The site on this bacterial PTS EIIA type-2 domain-containing protein posed a mixed chemical problem. Leucines and isoleucines lay among charged side chains and exposed backbone, so a binder had to cover greasy surface while leaving the polar groups with partners.

Target sequence: MEVKDIVDIDTIKTNMNVKSKEEAIQKLAEVLLANEYITDVEAFLKDIYAREAVGQTGIGNYIAIPHGNSDAVQKVGVAIGITEQEIPWETLDGKGVKGIILFVVPKQNDGSKQHLKLLSLFARKLGNDEVVEKMLMAKNAEDVKAALI

Starting nanobody (VHH): EVQLLESGGGLVQPGGSLRLSCAASGFTLSYKMMSWVRQAPGKGPEWVSGIMVEIGTGYYARSVKGRFTISRDNSKNTLYLQMNSLRAEDTAVYYCARARSYSRGGTVDDYFDYRGQGTLVTVSS

A model of the two together, with the target as the first chain:
């Protein structure tokens, strides 16, 4: 499984006009519903916030990677949002967030390994300052995907 | 009771190395984002490094990238900071800090719910 196989241009939003973590995650979940990655926004968000409650997902350098295993998931993937302005988010470095990668992972009895592999794939790329800079400066979905490949 | 206890600080010459430890008790590291924060005399706190404990990936401030390495040992519930190629500007009290799980807004200090008492690192000839 590679980044190019799971990054879908149709679930990438640039220039998002949102003011909070909650607003950003809501809009990205709606995009996932519209593209048939999930069946139920409310159920999906419940699972995302259950994971948020045990530990933060802001990895610093203006990036957050919210995630959680959910029965609402039909297809593994991500939604990516680049916001117009920095929004508040609990992060490692105390800075806000401009780039959000919302992970779409189904519940599995052994599925902690699949979501850990997906999460590790992106976490390693997002530790590269050049990758992050290109992604956050992108003006369209194609350039966001190109930064991550 | 949640406690974080830093150790391993000391006096070291420029170019030297130190390894800091942070023993956590009252919680497991598991899904936490854990950080090292430092405060030099007369300055505000500066984030140094953090780790996504769930997967073990470390992140670094640009001023320390390539010189410092964060890690953890889940079996000992302990966080580490390996500091190499130390410089005078690295002189500070170093704190281990646990980030808040969830918060709606606030200042930078509101992003951490616990930190230890700190360990002093002095880099001097």
């Amino acid at each position: 499984m590679e980044v190019k196989d799971i990054v879908d241009i149709d679930t990438i939003k640039t220039n998002m006009n949102v003011k909070s973590k909650e607003e950003a995650i809501q809009k990205l979940a709606e995009v996932l519903l519209a593209n048939e990655y999930i069946t139920d926004v409310e159920a999906f968000l419940k699972d995302i916030y259950a994971r948020e409650a045990v530990g933060q997902t802001g990895i610093g350098n203006y990036i957050a990677i919210p995630h959680g295993n959910s029965d609402a998931v039909q297809k593994v993937g991500v939604a990516i949002g680049i916001t117009e302005q920095e929004i508040p988010w609990e992060t490692l470095d105390g800075k806000g967030v401009k780039g959000i990668i919302l992970f779409v992972v189904p519940k599995q009895n052994d599925g902690s390994k699949q979501h850990l592999k997906l999460l590790s794939l992106f976490a390693r790329k997002l530790g590269n300052d050049e990758v992050v800079e290109k992604m956050l400066m992108a003006k369209n979905a194609e350039d966001v995907k190109a930064a991550l490949i | 009771e949640v406690q974080l206890l830093e150790s391993g600080g000391g006096l070291v010459q420029p170019g030297g190395s130190l390894r800091l430890s942070c023993a956590a008790s009252g919680f497991t590291l598991s899904y936490k984002m854990m950080s090292w924060v430092r405060q030099a005399p007369g300055k505000g706190p500066e984030w140094v490094s953090g780790i996504m404990v769930e997967i073990g990936t470390g992140y670094y401030a640009r001023s320390v990238k390539g010189r410092f390495t964060i890690s953890r040992d889940n079996s000992k519930n302990t966080l580490y900071l390996q500091m190499n190629s130390l410089r005078a500007e690295d002189t500070a009290v170093y704190y281990c800090a646990r980030a808040r799980s969830y918060s709606r807004g606030g200042t930078v200090d509101d992003y951490f719910d616990y930190r230890g008492q700190g360990t002093l690192v002095t880099v001097s000839s």

All structures were predicted, and all binding changes were computed from them rather than measured. Numbering is sequential along each chain and follows no antibody scheme. Every swap was made in the binder, and each mutant was compared with the running best, initially the starting design.

## Mutant 1: Y111F

The binder's Tyr111, in CDR3, rested against target Glu90 and Gly94. Carrying Y111F, the binder matched the running best in predicted binding. Phe111 kept only the Gly94 contact, suggesting that the hydroxyl and the Glu90 contact were dispensable. The swap was not kept.

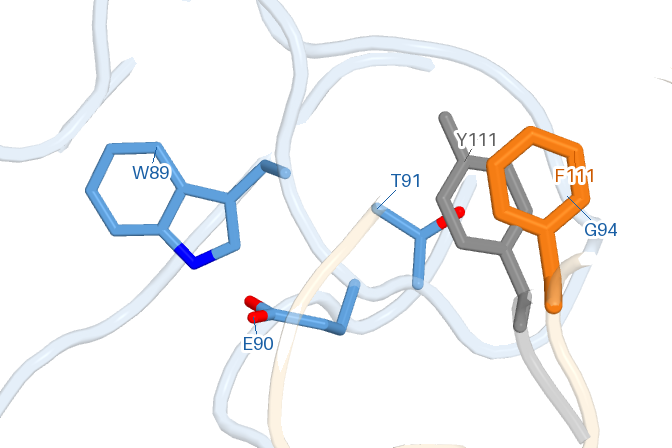
Y111F near target Trp89, Glu90, Thr91 and Gly94, with the old side chain gray, the new one orange and target residues blue. Only one of the repeated predictions is pictured each time, with dashes for its possible hydrogen bonds; only those that persist from model to model count as bonds in the text.

## Mutant 2: E54R and Y102M

In the binder's CDR2, Glu54 formed a salt bridge with target Arg51, hydrogen-bonded to His67 and touched Leu116. In CDR3, Tyr102 grazed target Lys21, Glu52 and Glu90. With E54R and Y102M, the modelled interaction was preserved.

Arg54 retained only target Leu116, while Met102 settled against target Glu90. Arginine's long chain or the methionine contact may have offset the lost polar bonds. Neither swap was kept.

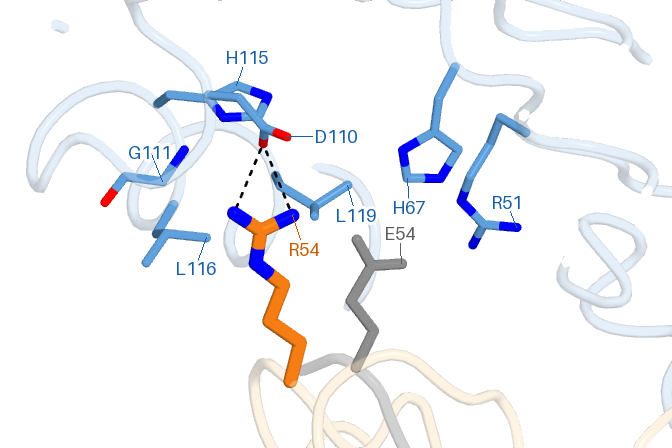
E54R among target residues including Arg51, His67, Leu116 and Leu119.

## Mutant 3: T57A

The binder's Thr57, in CDR2, lay against Ala123 on a target helix. T57A had essentially no effect on predicted binding and was set aside. Ala57 scarcely reached that residue. Elsewhere, binder Arg100 gained a hydrogen bond to target Gln56, and binder Trp47 lost one to target Leu92. The threonine hydroxyl appeared unnecessary.

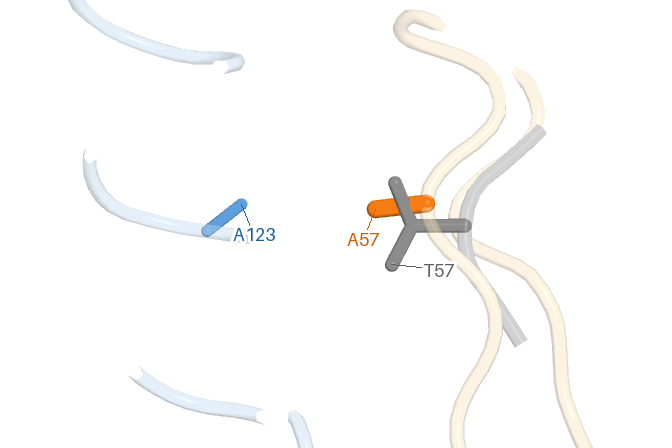
T57A beside target Ala123.

## Mutant 4: G50F

The binder's Gly50, in CDR2, only brushed target Leu92. G50F was predicted to be detrimental to binding and was dropped. The mutant could not be placed reliably on the target, so its contacts were unknown. A phenyl ring may have found no room where glycine had fitted.

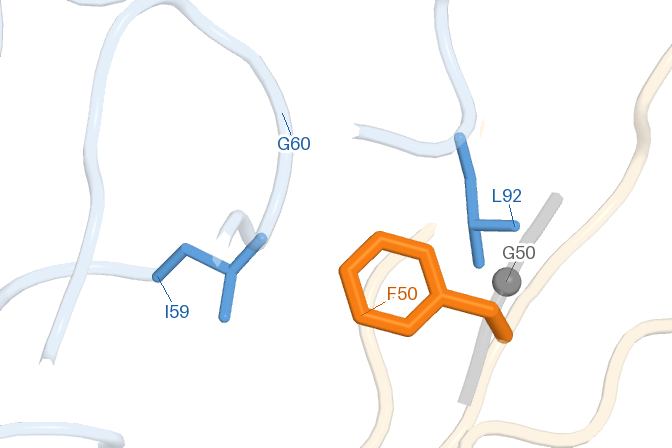
G50F with target Ile59, Gly60 and Leu92.

## Mutant 5: Y31F and Y111K

The binder's Tyr31, in CDR1, leaned on target Val54, and its Tyr111 on target Glu90 and Gly94. With Y31F and Y111K, computed affinity stayed level with the running best.

Phe31 still met target Val54, Lys111 still met target Gly94, and the backbone of binder Arg100 gained a hydrogen bond to target Gln56. Neither position seemed to require tyrosine, but the swaps were not adopted.

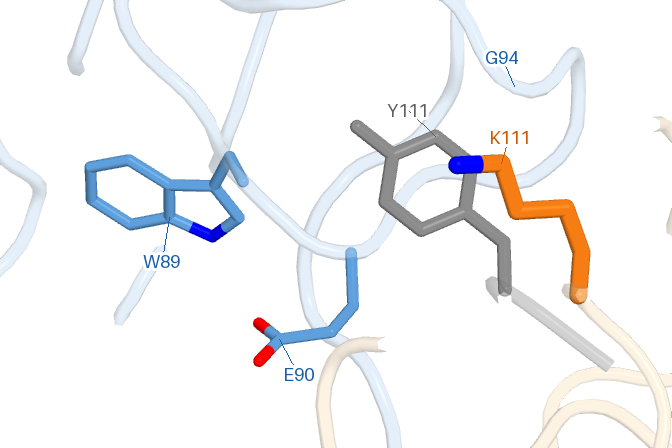
Y111K with target Trp89, Glu90 and Gly94.

## Mutant 6: M33W and E54S

The binder's Met33, in CDR1, nestled among target Gln56, Thr57, Ile59 and Leu92, while its Glu54 engaged target Arg51, His67 and Leu116. Together, M33W and E54S were predicted to make the binder stick far less tightly, and both were discarded.

No dependable bound structure emerged. Rigid tryptophan may have crowded a space suited to flexible methionine, and serine may have been too short for glutamate's partners, but the effects could not be separated.

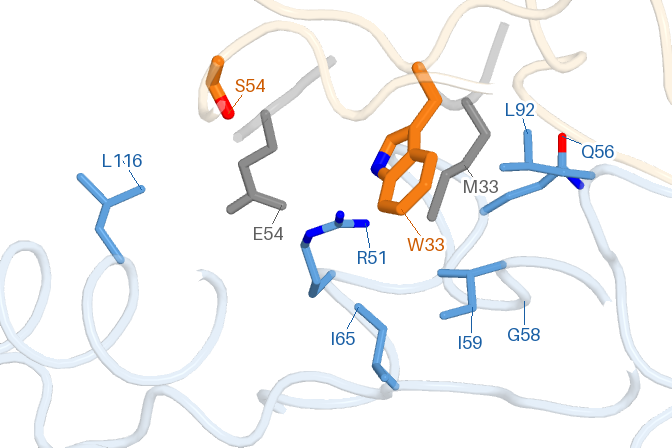
M33W and E54S with target residues including Arg51, Gln56, Ile59, Leu92 and Leu116.

## Mutant 7: S101W

The binder's Ser101, in CDR3, touched target Ala53 and hydrogen-bonded to its backbone. The S101W mutant bound about as well as the running best in the model and was not retained.

Trp101 lost the hydrogen bond but spread across target Glu52, Ala53, Val54 and Gly55, while binder Phe112 reached target Leu92. The broader packing perhaps only repaid the missing bond.

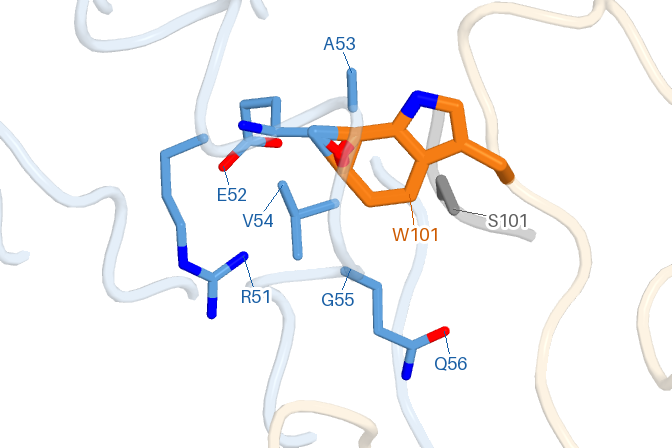
S101W along the target stretch from Arg51 to Gln56.

## Mutant 8: I51L

The binder's Ile51, in CDR2, made only marginal contact with target Leu92. In the I51L mutant, the predicted interaction was maintained. Leucine was similarly peripheral, so moving a methyl branch probably changed little at the interface. The starting design remained the running best.

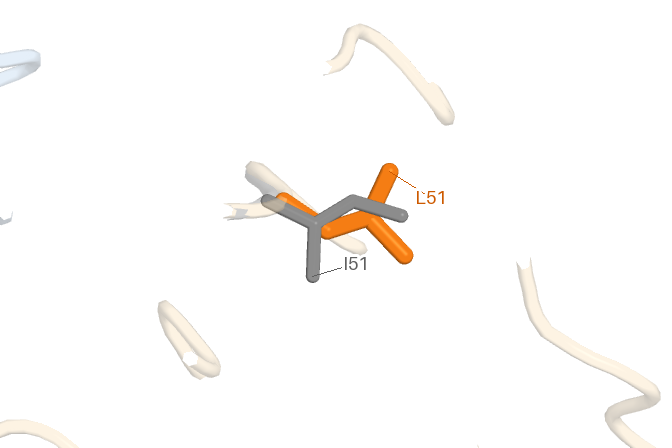
I51L, with no target residue near enough to be drawn.

## Mutant 9: G50V

G50V put a small branched side chain on the binder where Gly50 had skimmed target Leu92. It weakened predicted binding and was rejected. As with phenylalanine, the model found no convincing placement. Both results suggested that position 50 needed either glycine's small size or its backbone freedom.

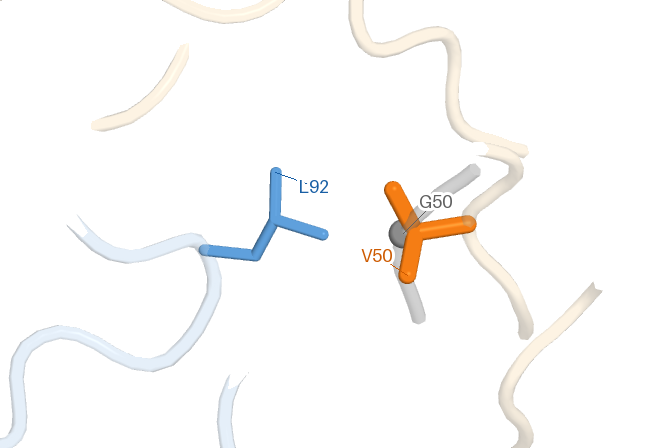
G50V beside target Leu92.

## Mutant 10: A99H and R100K

In the binder's CDR3, Ala99 contacted target Gln56, and Arg100 lightly touched target Gln56 and Glu90. With A99H and R100K, computed affinity increased, and this mutant became the running best.

His99 reached both Gln56 and Leu92 of the target, and the Lys100 backbone hydrogen-bonded to that same Gln56. Binder Arg104 gained packing against target Pro88 and Trp89, although it also approached the like-charged Lys21, and binder Tyr111 left target Glu90. Histidine may have filled space between two target loops, but neither swap was tested alone.

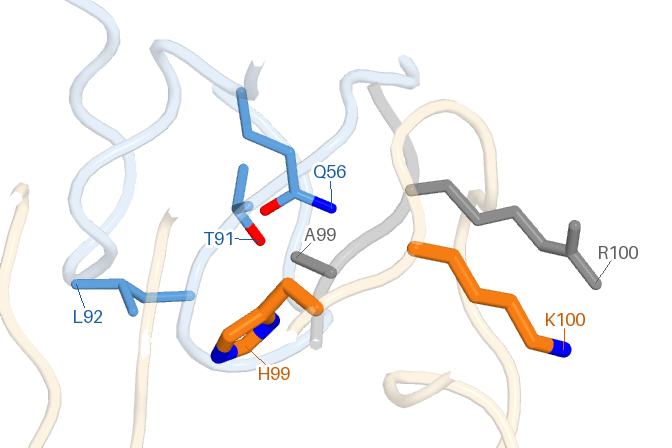
A99H and R100K with target Gln56, Thr91 and Leu92.

## Mutant 11: M33V

In the new running best, binder Met33 sat against target Gln56, Thr57 and Leu92. M33V was expected to harm binding and was not kept. Val33 held the other contacts but lost target Thr57. Valine is also hydrophobic, so methionine's reach and flexibility probably mattered.

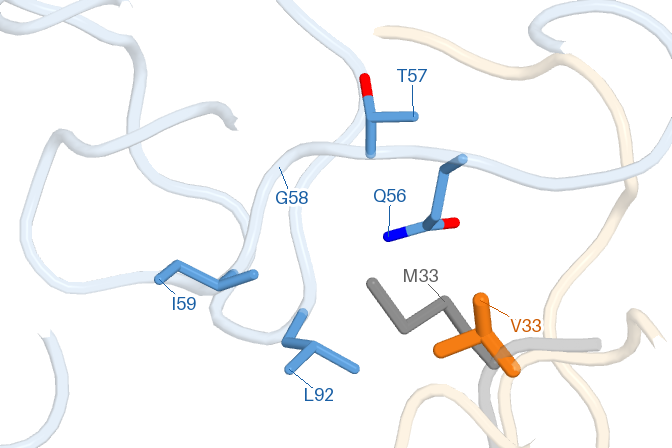
M33V with target Gln56, Thr57, Gly58, Ile59 and Leu92.

## Mutant 12: Y31Q

The binder's Tyr31 now touched target Arg51 as well as Val54. With Y31Q, the binder was predicted to stick much as before, and tyrosine stayed. Gln31 contacted only target Val54. Phenylalanine had done the same, suggesting that quite different side chains could cover this spot.

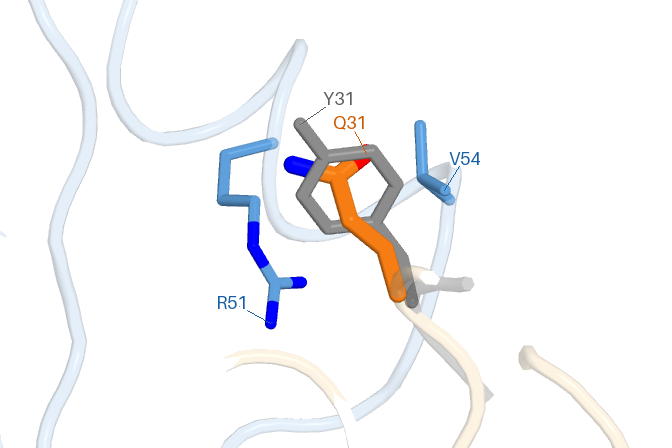
Y31Q with target Arg51 and Val54.

## Mutant 13: H99A and R104G

The binder's His99 spanned target Gln56 and Leu92. Its Arg104 formed salt bridges with target Glu22 and Glu90 and lay along Pro88 and Trp89, near Lys21. Carrying H99A and R104G, the binder underperformed the running best in predicted binding, so both swaps were dropped.

Ala99 lost target Leu92, Gly104 made no lasting contact, and binder Tyr111 lost target Asp93. Removing the ring, the salt bridges or both could have caused the decline.

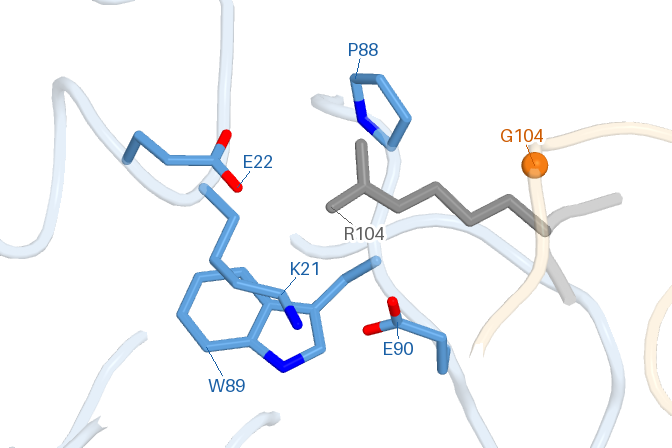
R104G with target Lys21, Glu22, Pro88, Trp89 and Glu90.

## Mutant 14: T57V

T57V replaced the hydroxyl of binder Thr57, which rested on target Ala123, with a methyl group. The modelled interaction was strengthened, and the swap joined the running best.

Val57 contacted target Ala123 and Arg124, although binder Met33 lost target Thr57. Since alanine had been neutral, the benefit probably came from added nonpolar surface against the helix, beyond simply removing the hydroxyl.

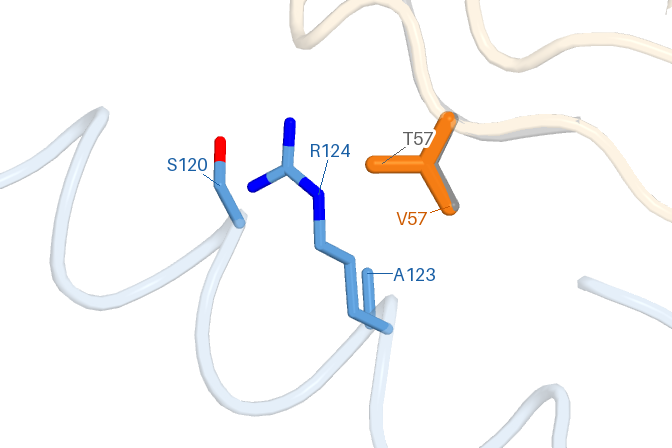
T57V with target Ser120, Ala123 and Arg124.

## Mutant 15: K32T and E54S

At this stage, the binder's Lys32, in CDR1, just grazed target Val54, while its Glu54 held a salt bridge to target Arg51 and a hydrogen bond to His67. K32T with E54S greatly weakened predicted binding, and the pair was rejected.

Thr32 had no stable contact, and Ser54 merely brushed target Leu116. Packing also shifted elsewhere, with binder Tyr31 leaving target Arg51. Both mutants containing Ser54 had fared badly whereas the one containing Arg54 had not, hinting that length mattered, though position 54 was never changed alone.

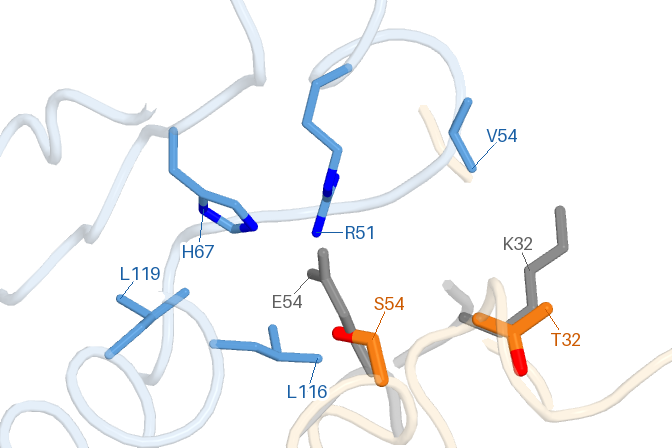
E54S and K32T with target Arg51, Val54, His67, Leu116 and Leu119.

## Mutant 16: S103Y

The binder's Ser103, in CDR3, now made only glancing contact with target Gln56, Trp89, Glu90 and Thr91. With S103Y, predicted affinity rose above the running best, and the swap was kept.

Tyr103 lay against target Glu90, bonded to it through its own backbone, and hydrogen-bonded to the backbone of target Thr91. Binder Trp47 regained its hydrogen bond to target Leu92, while binder Lys100 lost its bond to target Gln56. A ring with a polar tip plausibly suited this loop by supplying both packing and hydrogen bonding.

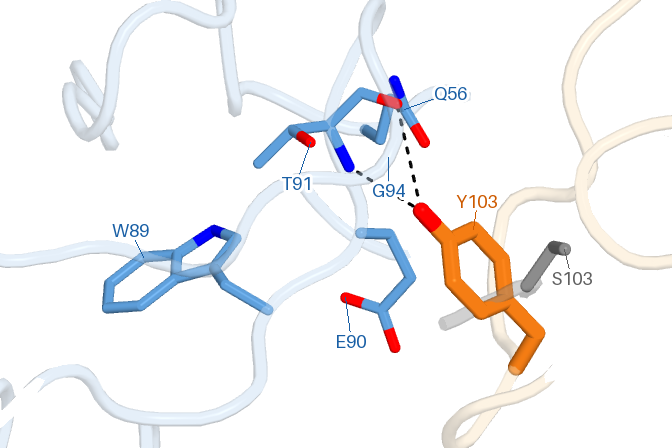
S103Y with target Gln56, Trp89, Glu90, Thr91 and Gly94.

## The design and its interface

The overall best design carried T57V, A99H, R100K and S103Y. Its interface was modelled with confidence, and its predicted binding was far better than at the start.

Final sequence: EVQLLESGGGLVQPGGSLRLSCAASGFTLSYKMMSWVRQAPGKGPEWVSGIMVEIGVGYYARSVKGRFTISRDNSKNTLYLQMNSLRAEDTAVYYCARHKSYYRGGTVDDYFDYRGQGTLVTVSS

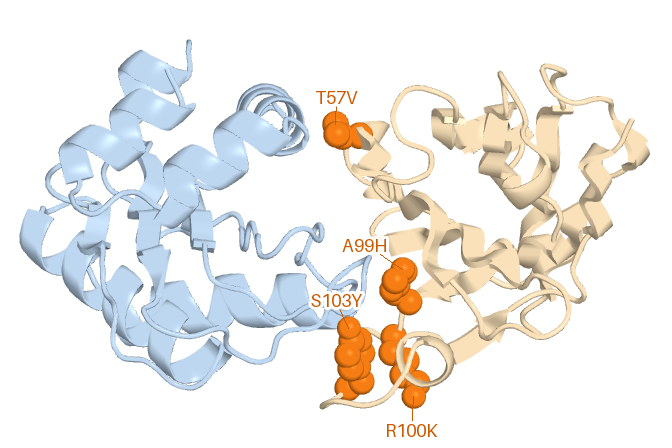
The whole final complex, with the target pale blue, the binder pale orange and side chains that differ from the start as orange spheres.

The predictions favored a binder with flexible Met33 and the His99 ring against target Gln56 and Leu92, the histidine having arrived together with Lys100. They also favored nonpolar Val57 against target Ala123 and Arg124, Tyr103 on target Glu90 and Thr91, and probably a long polar residue such as Glu54 near target Arg51 and His67.

Several untested binder residues completed the interface. Trp47 and Tyr59 met target Leu92, Met52 and Ile55 covered target Ile65 and Leu119, and Arg62 and Lys65 paired with target Asp129.

Binder positions 31, 51, 101 and 111 tolerated the swaps tried, without gain. The predictions argued against enlarging Gly50 or shortening Met33 and, on the weaker evidence of paired swaps, against M33W, E54S, K32T, H99A and R104G. Overall, they favored side chains that added close packing while the central glycine and the surrounding polar contacts stayed in place.